Biochemist: What surface does this minibinder cover on its target, a translation elongation factor EFTu-like domain-containing protein from Bacteroidota?

Target: MGKAFGTDSQSTAVTAKYTIKDTFKITGRGLVLAGHIDEGIIYIGDFIEFNALDKRRKRKITGIEGIRKANPNKTNTGLLIKCEDENEIDELRTWRPDNEVGLIFKE

Starting binder: SIEEEVKKIYYGEVEDYKSLPPSEKAKYKTEEEINDFILIRFQFYAREYLRERGVSDDEIERIIDEALKEVQ

The two are predicted to dock like this:
């Protein structure tokens, strides 16, 4: 079994890393984390674990949208996440991520 | 004005959606999904534009919210 990155499938194994640069709300859809993938591959249904406003959070990724720019060599992406409620959405839209690195898990 | 340029960014994303190849357009099956394409990209580029021009974070939020009220 050839692997470039080692074994996945473990419930605690990190499968990707994502740098969070910004957050914003899409009315009727939820909260978007905007940033870039540092390593690995992110799939809809994965979970992102990150610190925001003095709380460790783990949220399901329910949408992924690519963002293309003429100049950057790196992929820019937006991750739609499922927050616990509208209060979390309103809270996180005011959060300034300061390059928080989110860890991606399959579960 | 800065406000007019932000609205132009929104309409640019609408045009980018319309210009997608058929194989890419097929990925968006509902109005909700089409709006995700437009709005996520709009928010990202508008925020970049405003930050590059030195607009404070609080003003960025106000400008974007007002632009969305006008274009939607």
């Amino acid at each position: 079994m050839g692997k470039a990155f080692g074994t996945d499938s473990q419930s605690t194994a990190v499968t990707a890393k994502y740098t969070i640069k910004d957050t914003f709300k899409i009315t009727g859809r939820g909260l978007v984390l905007a940033g870039h993938i540092d390593e690995g591959i992110i799939y809809i249904g994965d979970f992102i674990e990150f610190n925001a406003l003095d709380k460790r959070r783990k949220r399901k990724i329910t949408g992924i949208e690519g963002i293309r720019k003429a100049n950057p060599n790196k992929t820019n992406t937006g991750l739609l996440i499922k927050c616990e409620d509208e209060n979390e959405i309103d809270e996180l839209r005011t959060w300034r991520p300061d390059n928080e690195v989110g860890l991606i898990f399959k579960e | 004005s800065i406000e007019e340029e932000v609205k132009k960014i929104y309409y640019g994303e609408v045009e980018d959606y319309k210009s997608l190849p058929p194989s890419e357009k097929a990925k968006y099956k509902t109005e909700e999904e089409i709006n995700d394409f437009i709005l996520i990209r709009f928010q990202f580029y508008a925020r970049e534009y405003l930050r590059e021009r030195g607009v404070s974070d609080d003003e960025i939020e106000r400008i974007i919210d007002e632009a969305l009220k006008e274009v939607q």

Structural biologist: It covers several strands and adjoining loops, where the target's hydrophobic Phe24, Ile26 and Ile67 lie among charged Asp22, Arg29, Glu65 and Lys69. The binder's third helix supplies most contacts. All structures and outcomes here come from computational predictions, not measurements.

Biochemist: With that design as the baseline, what does p.Arg41Gln/p.Gln43Asp do?

Structural biologist: It is expected to hurt. In the baseline's third helix, Arg41 hydrogen-bonds to the backbone of target Gly66, and Gln43 rests against target Phe24. The variant cannot be placed reliably, so its contacts and each substitution's share are unknown.

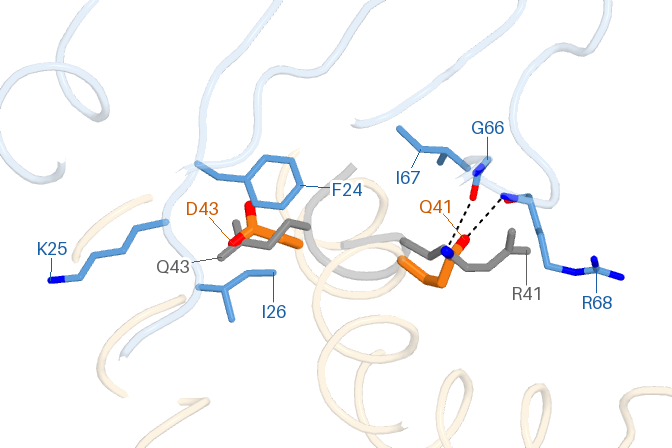
Substitutions p.Arg41Gln/p.Gln43Asp near target Phe24 and Gly66, with old side chains gray, new ones orange and target residues blue. Dashes in these pictures mark polar contacts in a single prediction; a bond that most other predictions lack is treated as absent in the text.

Biochemist: What about p.Arg47Lys/p.Arg51Tyr?

Structural biologist: That pair is predicted to be very damaging. Further along the same helix, Arg47 lies against target Phe24 and Arg51 forms a salt bridge with target Asp22. Tyrosine lacks the charge for that bridge, a possible cause, though the variant's placement is uncertain.

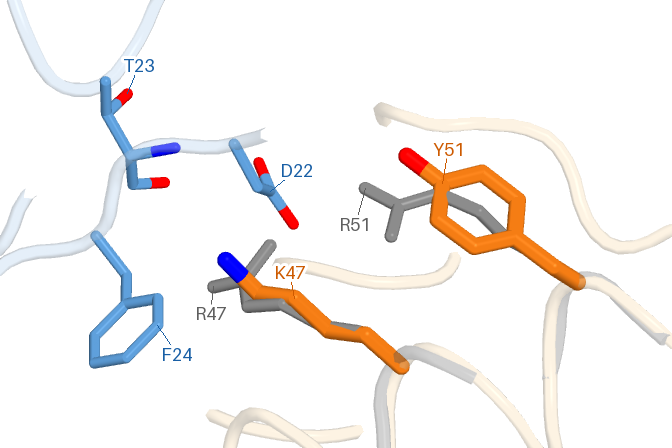
Substitutions p.Arg47Lys/p.Arg51Tyr, overlaid on the earlier pose, near target Asp22 and Phe24.

Biochemist: And p.Tyr45Phe?

Structural biologist: This is computed to be favorable and becomes the baseline. Binder Tyr45 touches target Ile67 and Lys69 and hydrogen-bonds to the Arg68 backbone. Phenylalanine, lacking the hydroxyl, keeps only Ile67, but binder Gln43 gains contact with target Ile26 and a hydrogen bond to the Lys25 backbone. The helix may settle better against the strands.

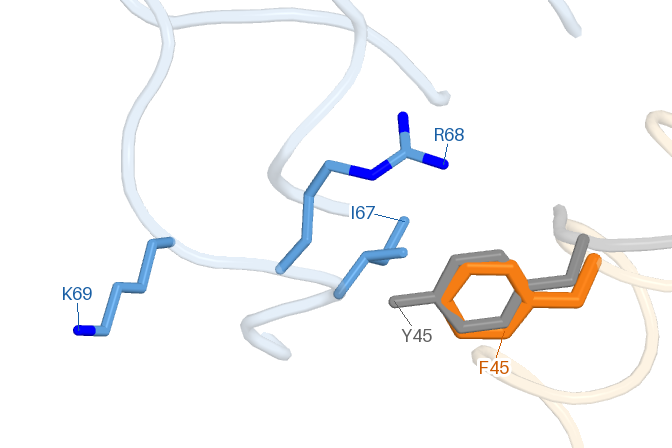
Substitution p.Tyr45Phe beside target Ile67, Arg68 and Lys69.

Biochemist: How does p.Gln43His fare?

Structural biologist: The variant is expected to be a much stronger binder and is carried forward. Histidine stays against target Phe24 and Ile26 but drops the bond to Lys25. Meanwhile, binder Arg47 gains a salt bridge to target Asp22 and a hydrogen bond to the Thr23 backbone. Perhaps the compact ring fits in a way that lets Arg47 engage.

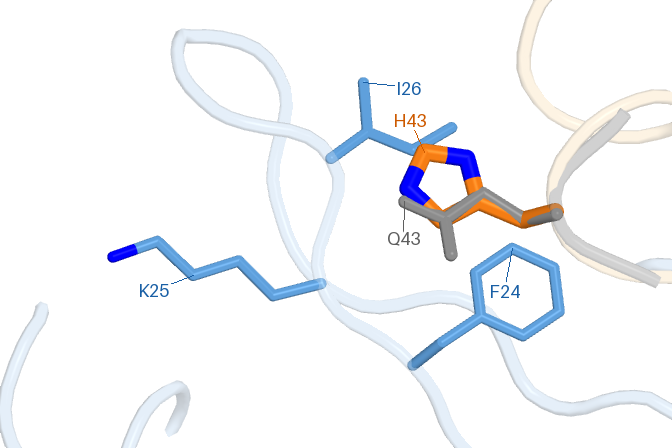
Substitution p.Gln43His beside target Phe24, Lys25 and Ile26.

Biochemist: What happens with p.Leu39His/p.Arg51Tyr?

Structural biologist: It is predicted to be very harmful. The binder gives up both a hydrophobic leucine against target Ile26 and the charge that pairs with target Asp22. Either could matter, and there is no dependable model of the new complex.

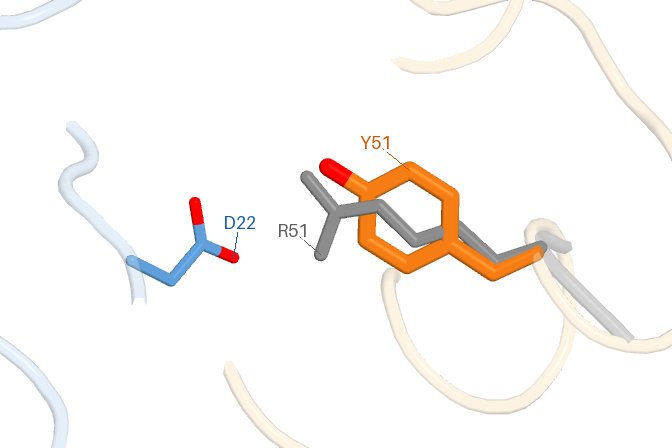
Substitution p.Arg51Tyr, overlaid on the earlier pose, near target Asp22.

Biochemist: And the round with p.Phe45Ile?

Structural biologist: That is computed to be unfavorable. Isoleucine still meets target Ile67, while neighboring binder Phe44 trades target Thr75 for Ala34. A branched side chain may fill this space less well than a flat ring.

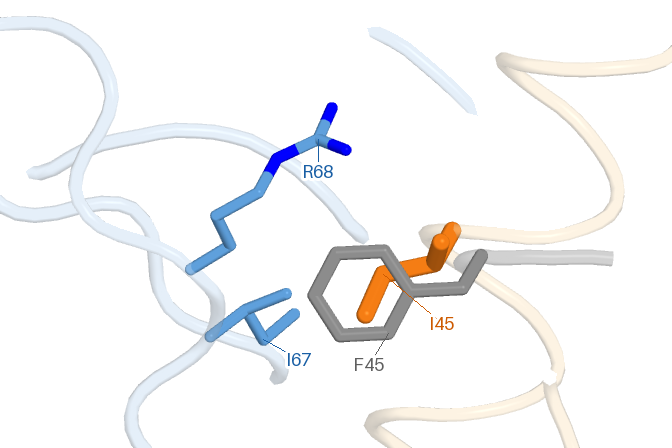
Substitution p.Phe45Ile near target Ile67 and Arg68.

Biochemist: What of p.Phe37Arg/p.His43Arg?

Structural biologist: It is expected to hurt badly. Binder Phe37 normally leans on target Glu65, and His43 on target Phe24 and Ile26. Neither arginine holds a lasting contact, and the binder shifts. Long, charged side chains may replace these rings poorly, but their effects cannot be separated.

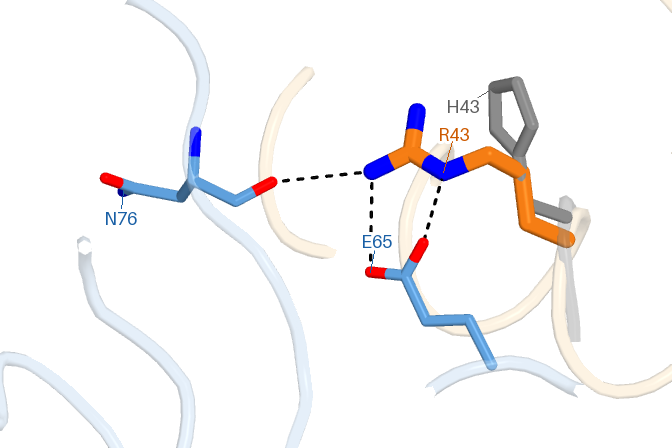
Substitution p.His43Arg, with the old binder overlaid on the new pose and target Glu65 and Asn76 drawn.

Biochemist: What does p.Arg51Asn do alone?

Structural biologist: The result is expected to be a much weaker binder. Short, neutral asparagine loses the bridge to target Asp22, and binder Arg47 also loses its links to target Asp22 and Thr23. This suggests that the two arginines anchor the helix together.

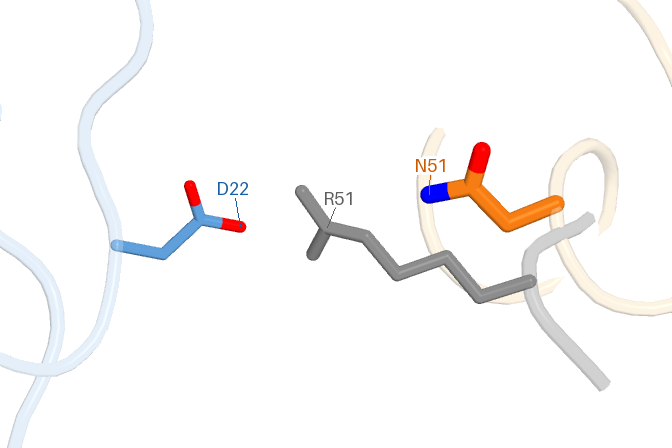
Substitution p.Arg51Asn near target Asp22.

Biochemist: And p.Ile64Val?

Structural biologist: It is predicted to be harmless, with no gain, so the baseline stands. Neither side chain at this fourth-helix position steadily engages the target, which probably explains why trimming it matters little.

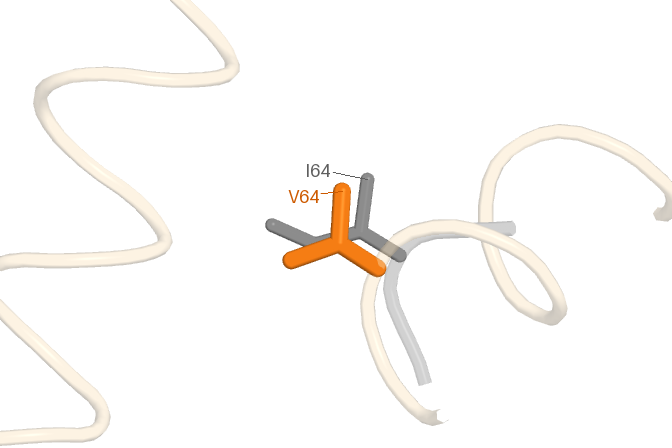
Substitution p.Ile64Val, with no target residue near enough to draw.

Biochemist: How about p.Phe44Leu/p.Glu61Asn?

Structural biologist: The pair is predicted to be advantageous and joins the baseline. Binder Phe44 touches target Ile67, Arg68 and Thr75, whereas leucine reaches Phe24, Ile67 and Thr77. In the fourth helix, Glu61's salt bridge to target Arg93 gives way to a glancing contact from asparagine. Leucine spanning two hydrophobic residues may outweigh that loss, but neither substitution is tested alone.

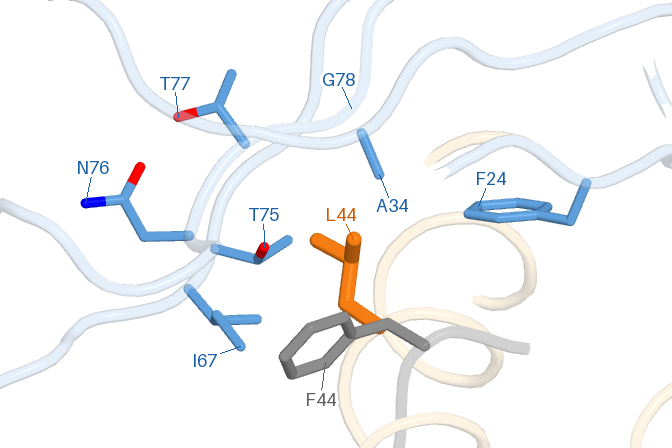
Substitution p.Phe44Leu among target Phe24, Ile67, Thr75 and Thr77.

Biochemist: What comes of p.Asp36Ser/p.Arg41Glu?

Structural biologist: It is predicted to be harmful. At binder position 36, a salt bridge to target Arg29 becomes a hydrogen bond. Position 41 keeps target Ile67 but loses the Gly66 backbone. The binder shifts, and its Leu44 leaves target Phe24, Ile67 and Thr77. New salt bridges to target Lys69 apparently fail to compensate.

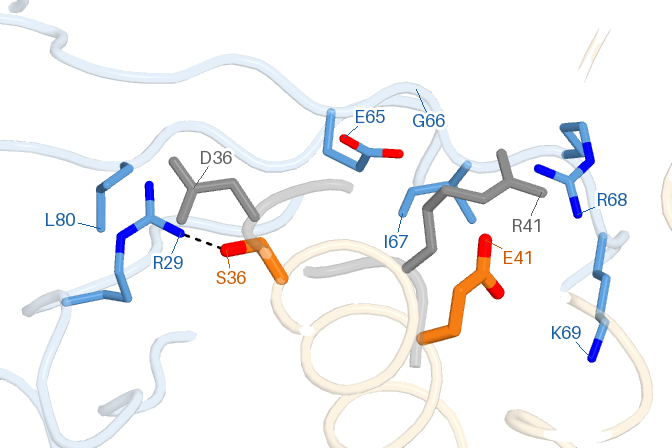
Substitutions p.Asp36Ser/p.Arg41Glu near target Arg29, Gly66 and Ile67.

Biochemist: And p.Arg47Ser?

Structural biologist: That is computed to be highly unfavorable. Binder Arg47 pairs with target Asp22, bonds to the Thr23 backbone and lies along Phe24. Serine, presumably too short, keeps none of this. Any relief from removing a positive charge near target Arg96 seems insufficient.

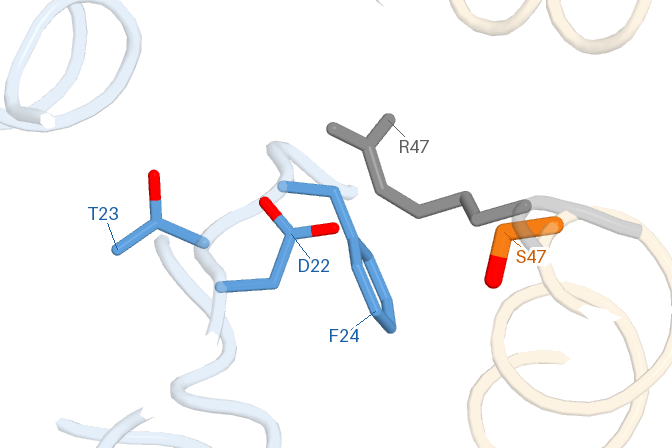
Substitution p.Arg47Ser near target Asp22, Thr23 and Phe24.

Biochemist: What about p.Phe37Tyr?

Structural biologist: It is predicted to be tolerated, leaving the baseline as it is. Both rings rest against target Glu65, and the added hydroxyl finds no evident partner on the target.

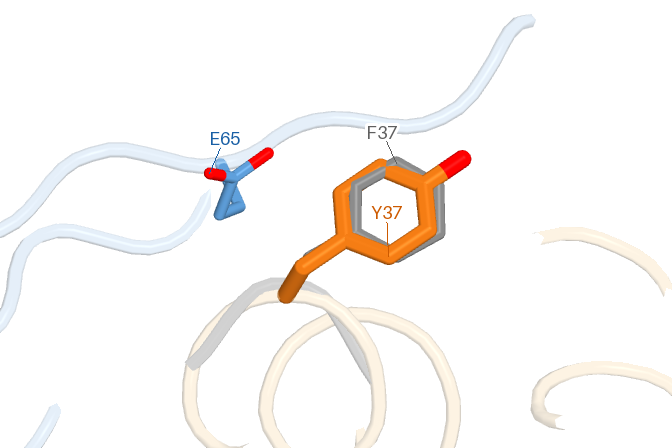
Substitution p.Phe37Tyr beside target Glu65.

Biochemist: How does p.Arg41Gln/p.Phe45Tyr compare?

Structural biologist: It is computed to be neutral and is not kept. Glutamine preserves arginine's contacts with target Gly66 and Ile67 and adds a bond to the Arg68 backbone. Tyrosine exchanges target Ile67 for Lys69. That lysine gains salt bridges to binder Glu13 and Asp16 but loses Glu48, while binder Leu44 loses target Phe24 and Thr77. Gains and losses may cancel.

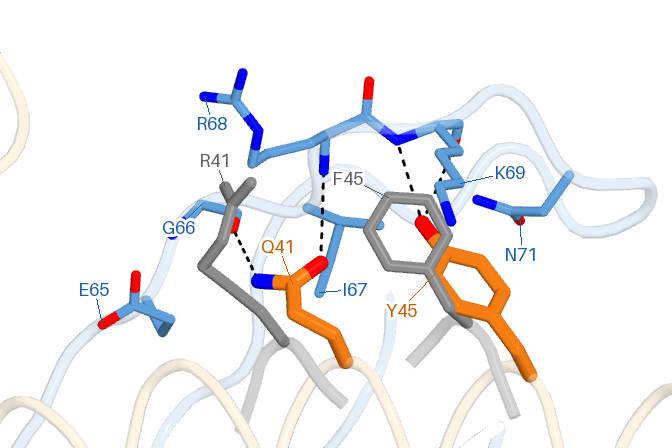
Substitutions p.Arg41Gln/p.Phe45Tyr along target Gly66, Ile67, Arg68 and Lys69.

Biochemist: And p.Phe37Glu?

Structural biologist: This variant is expected to be a weaker binder. Glutamate leaves target Glu65 for Arg68, forming a salt bridge and a backbone hydrogen bond. The binder shifts, its Tyr28 losing target Glu65 and its Arg41 losing target Gly66. Repulsion between the glutamates may drive that move.

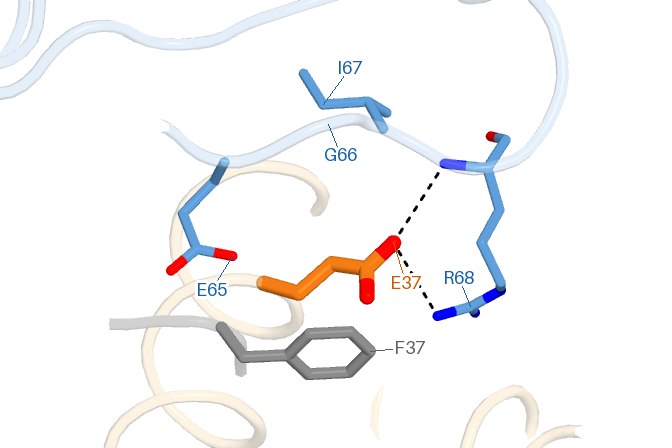
Substitution p.Phe37Glu near target Glu65 and Arg68.

Biochemist: What does p.Asp36Val/p.Phe37Trp do?

Structural biologist: It is expected to make little difference, so the baseline stays. Valine replaces the salt bridge to target Arg29 with simple packing, and tryptophan keeps a ring against target Glu65. That bridge seems dispensable, at least in this pairing.

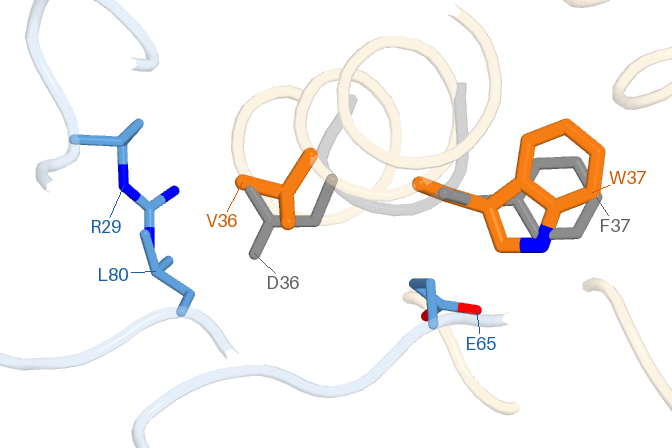
Substitutions p.Asp36Val/p.Phe37Trp near target Arg29 and Glu65.

Biochemist: And p.Phe37Leu/p.His43Tyr?

Structural biologist: That pair is predicted to be damaging. Leucine still meets target Glu65, while tyrosine keeps target Phe24, reaches Ala34 and hydrogen-bonds to Asp22. However, binder Leu44 and Arg47 both lose target Phe24, and Arg47 loses its bond to target Thr23. The larger ring may displace its neighbors, though the new leucine could also contribute.

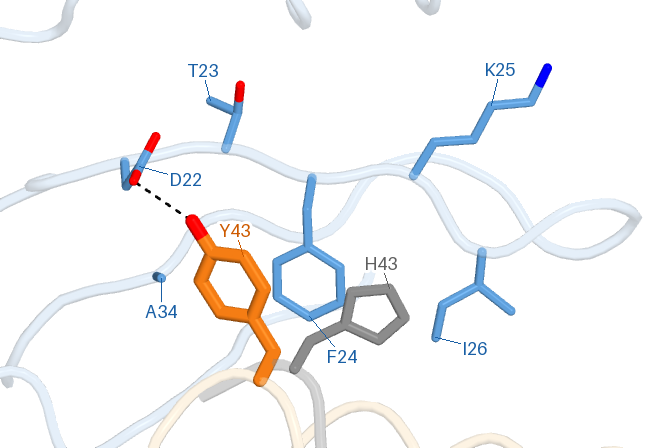
Substitution p.His43Tyr near target Asp22, Phe24 and Ala34.

Biochemist: Which design is best overall?

Structural biologist: The one carrying p.Gln43His/p.Phe44Leu/p.Tyr45Phe/p.Glu61Asn. Its interface is confidently modelled, and it is expected to be a much stronger binder than the starting design.

Its sequence: SIEEEVKKIYYGEVEDYKSLPPSEKAKYKTEEEINDFILIRFHLFAREYLRERGVSDDEINRIIDEALKEVQ

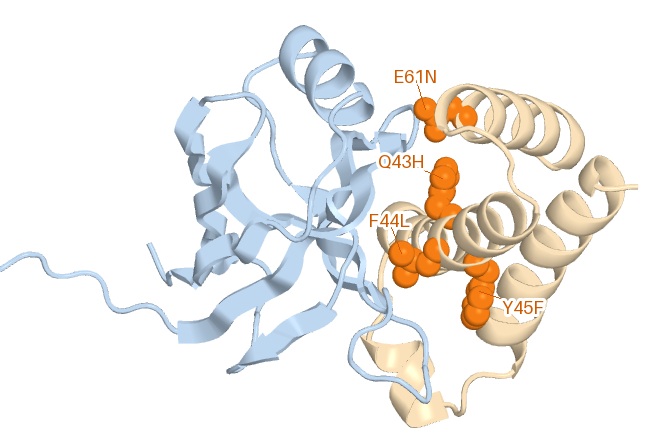
The whole final complex, with the target pale blue, the binder pale orange and side chains that differ from the start as orange spheres.

Biochemist: So what does this target want from a binder?

Structural biologist: The predictions favor a helix with arginines at binder positions 47 and 51 facing target Asp22, and histidine at 43 against target Phe24. They favor phenylalanine at 45 against target Ile67, and leucine at 44 spanning both hydrophobic residues, though that leucine appears only alongside binder Asn61. Binder position 37 accepts several aromatic rings against target Glu65.

They argue against shortening either anchoring arginine, or placing isoleucine at 45 or glutamate at 37. Aspartate, arginine or tyrosine at 43 and glutamate at 41 also look risky, on the evidence of paired substitutions only. Extra salt bridges to the target's loop at Arg68 and Lys69 bring no predicted gain when existing packing is lost along the way.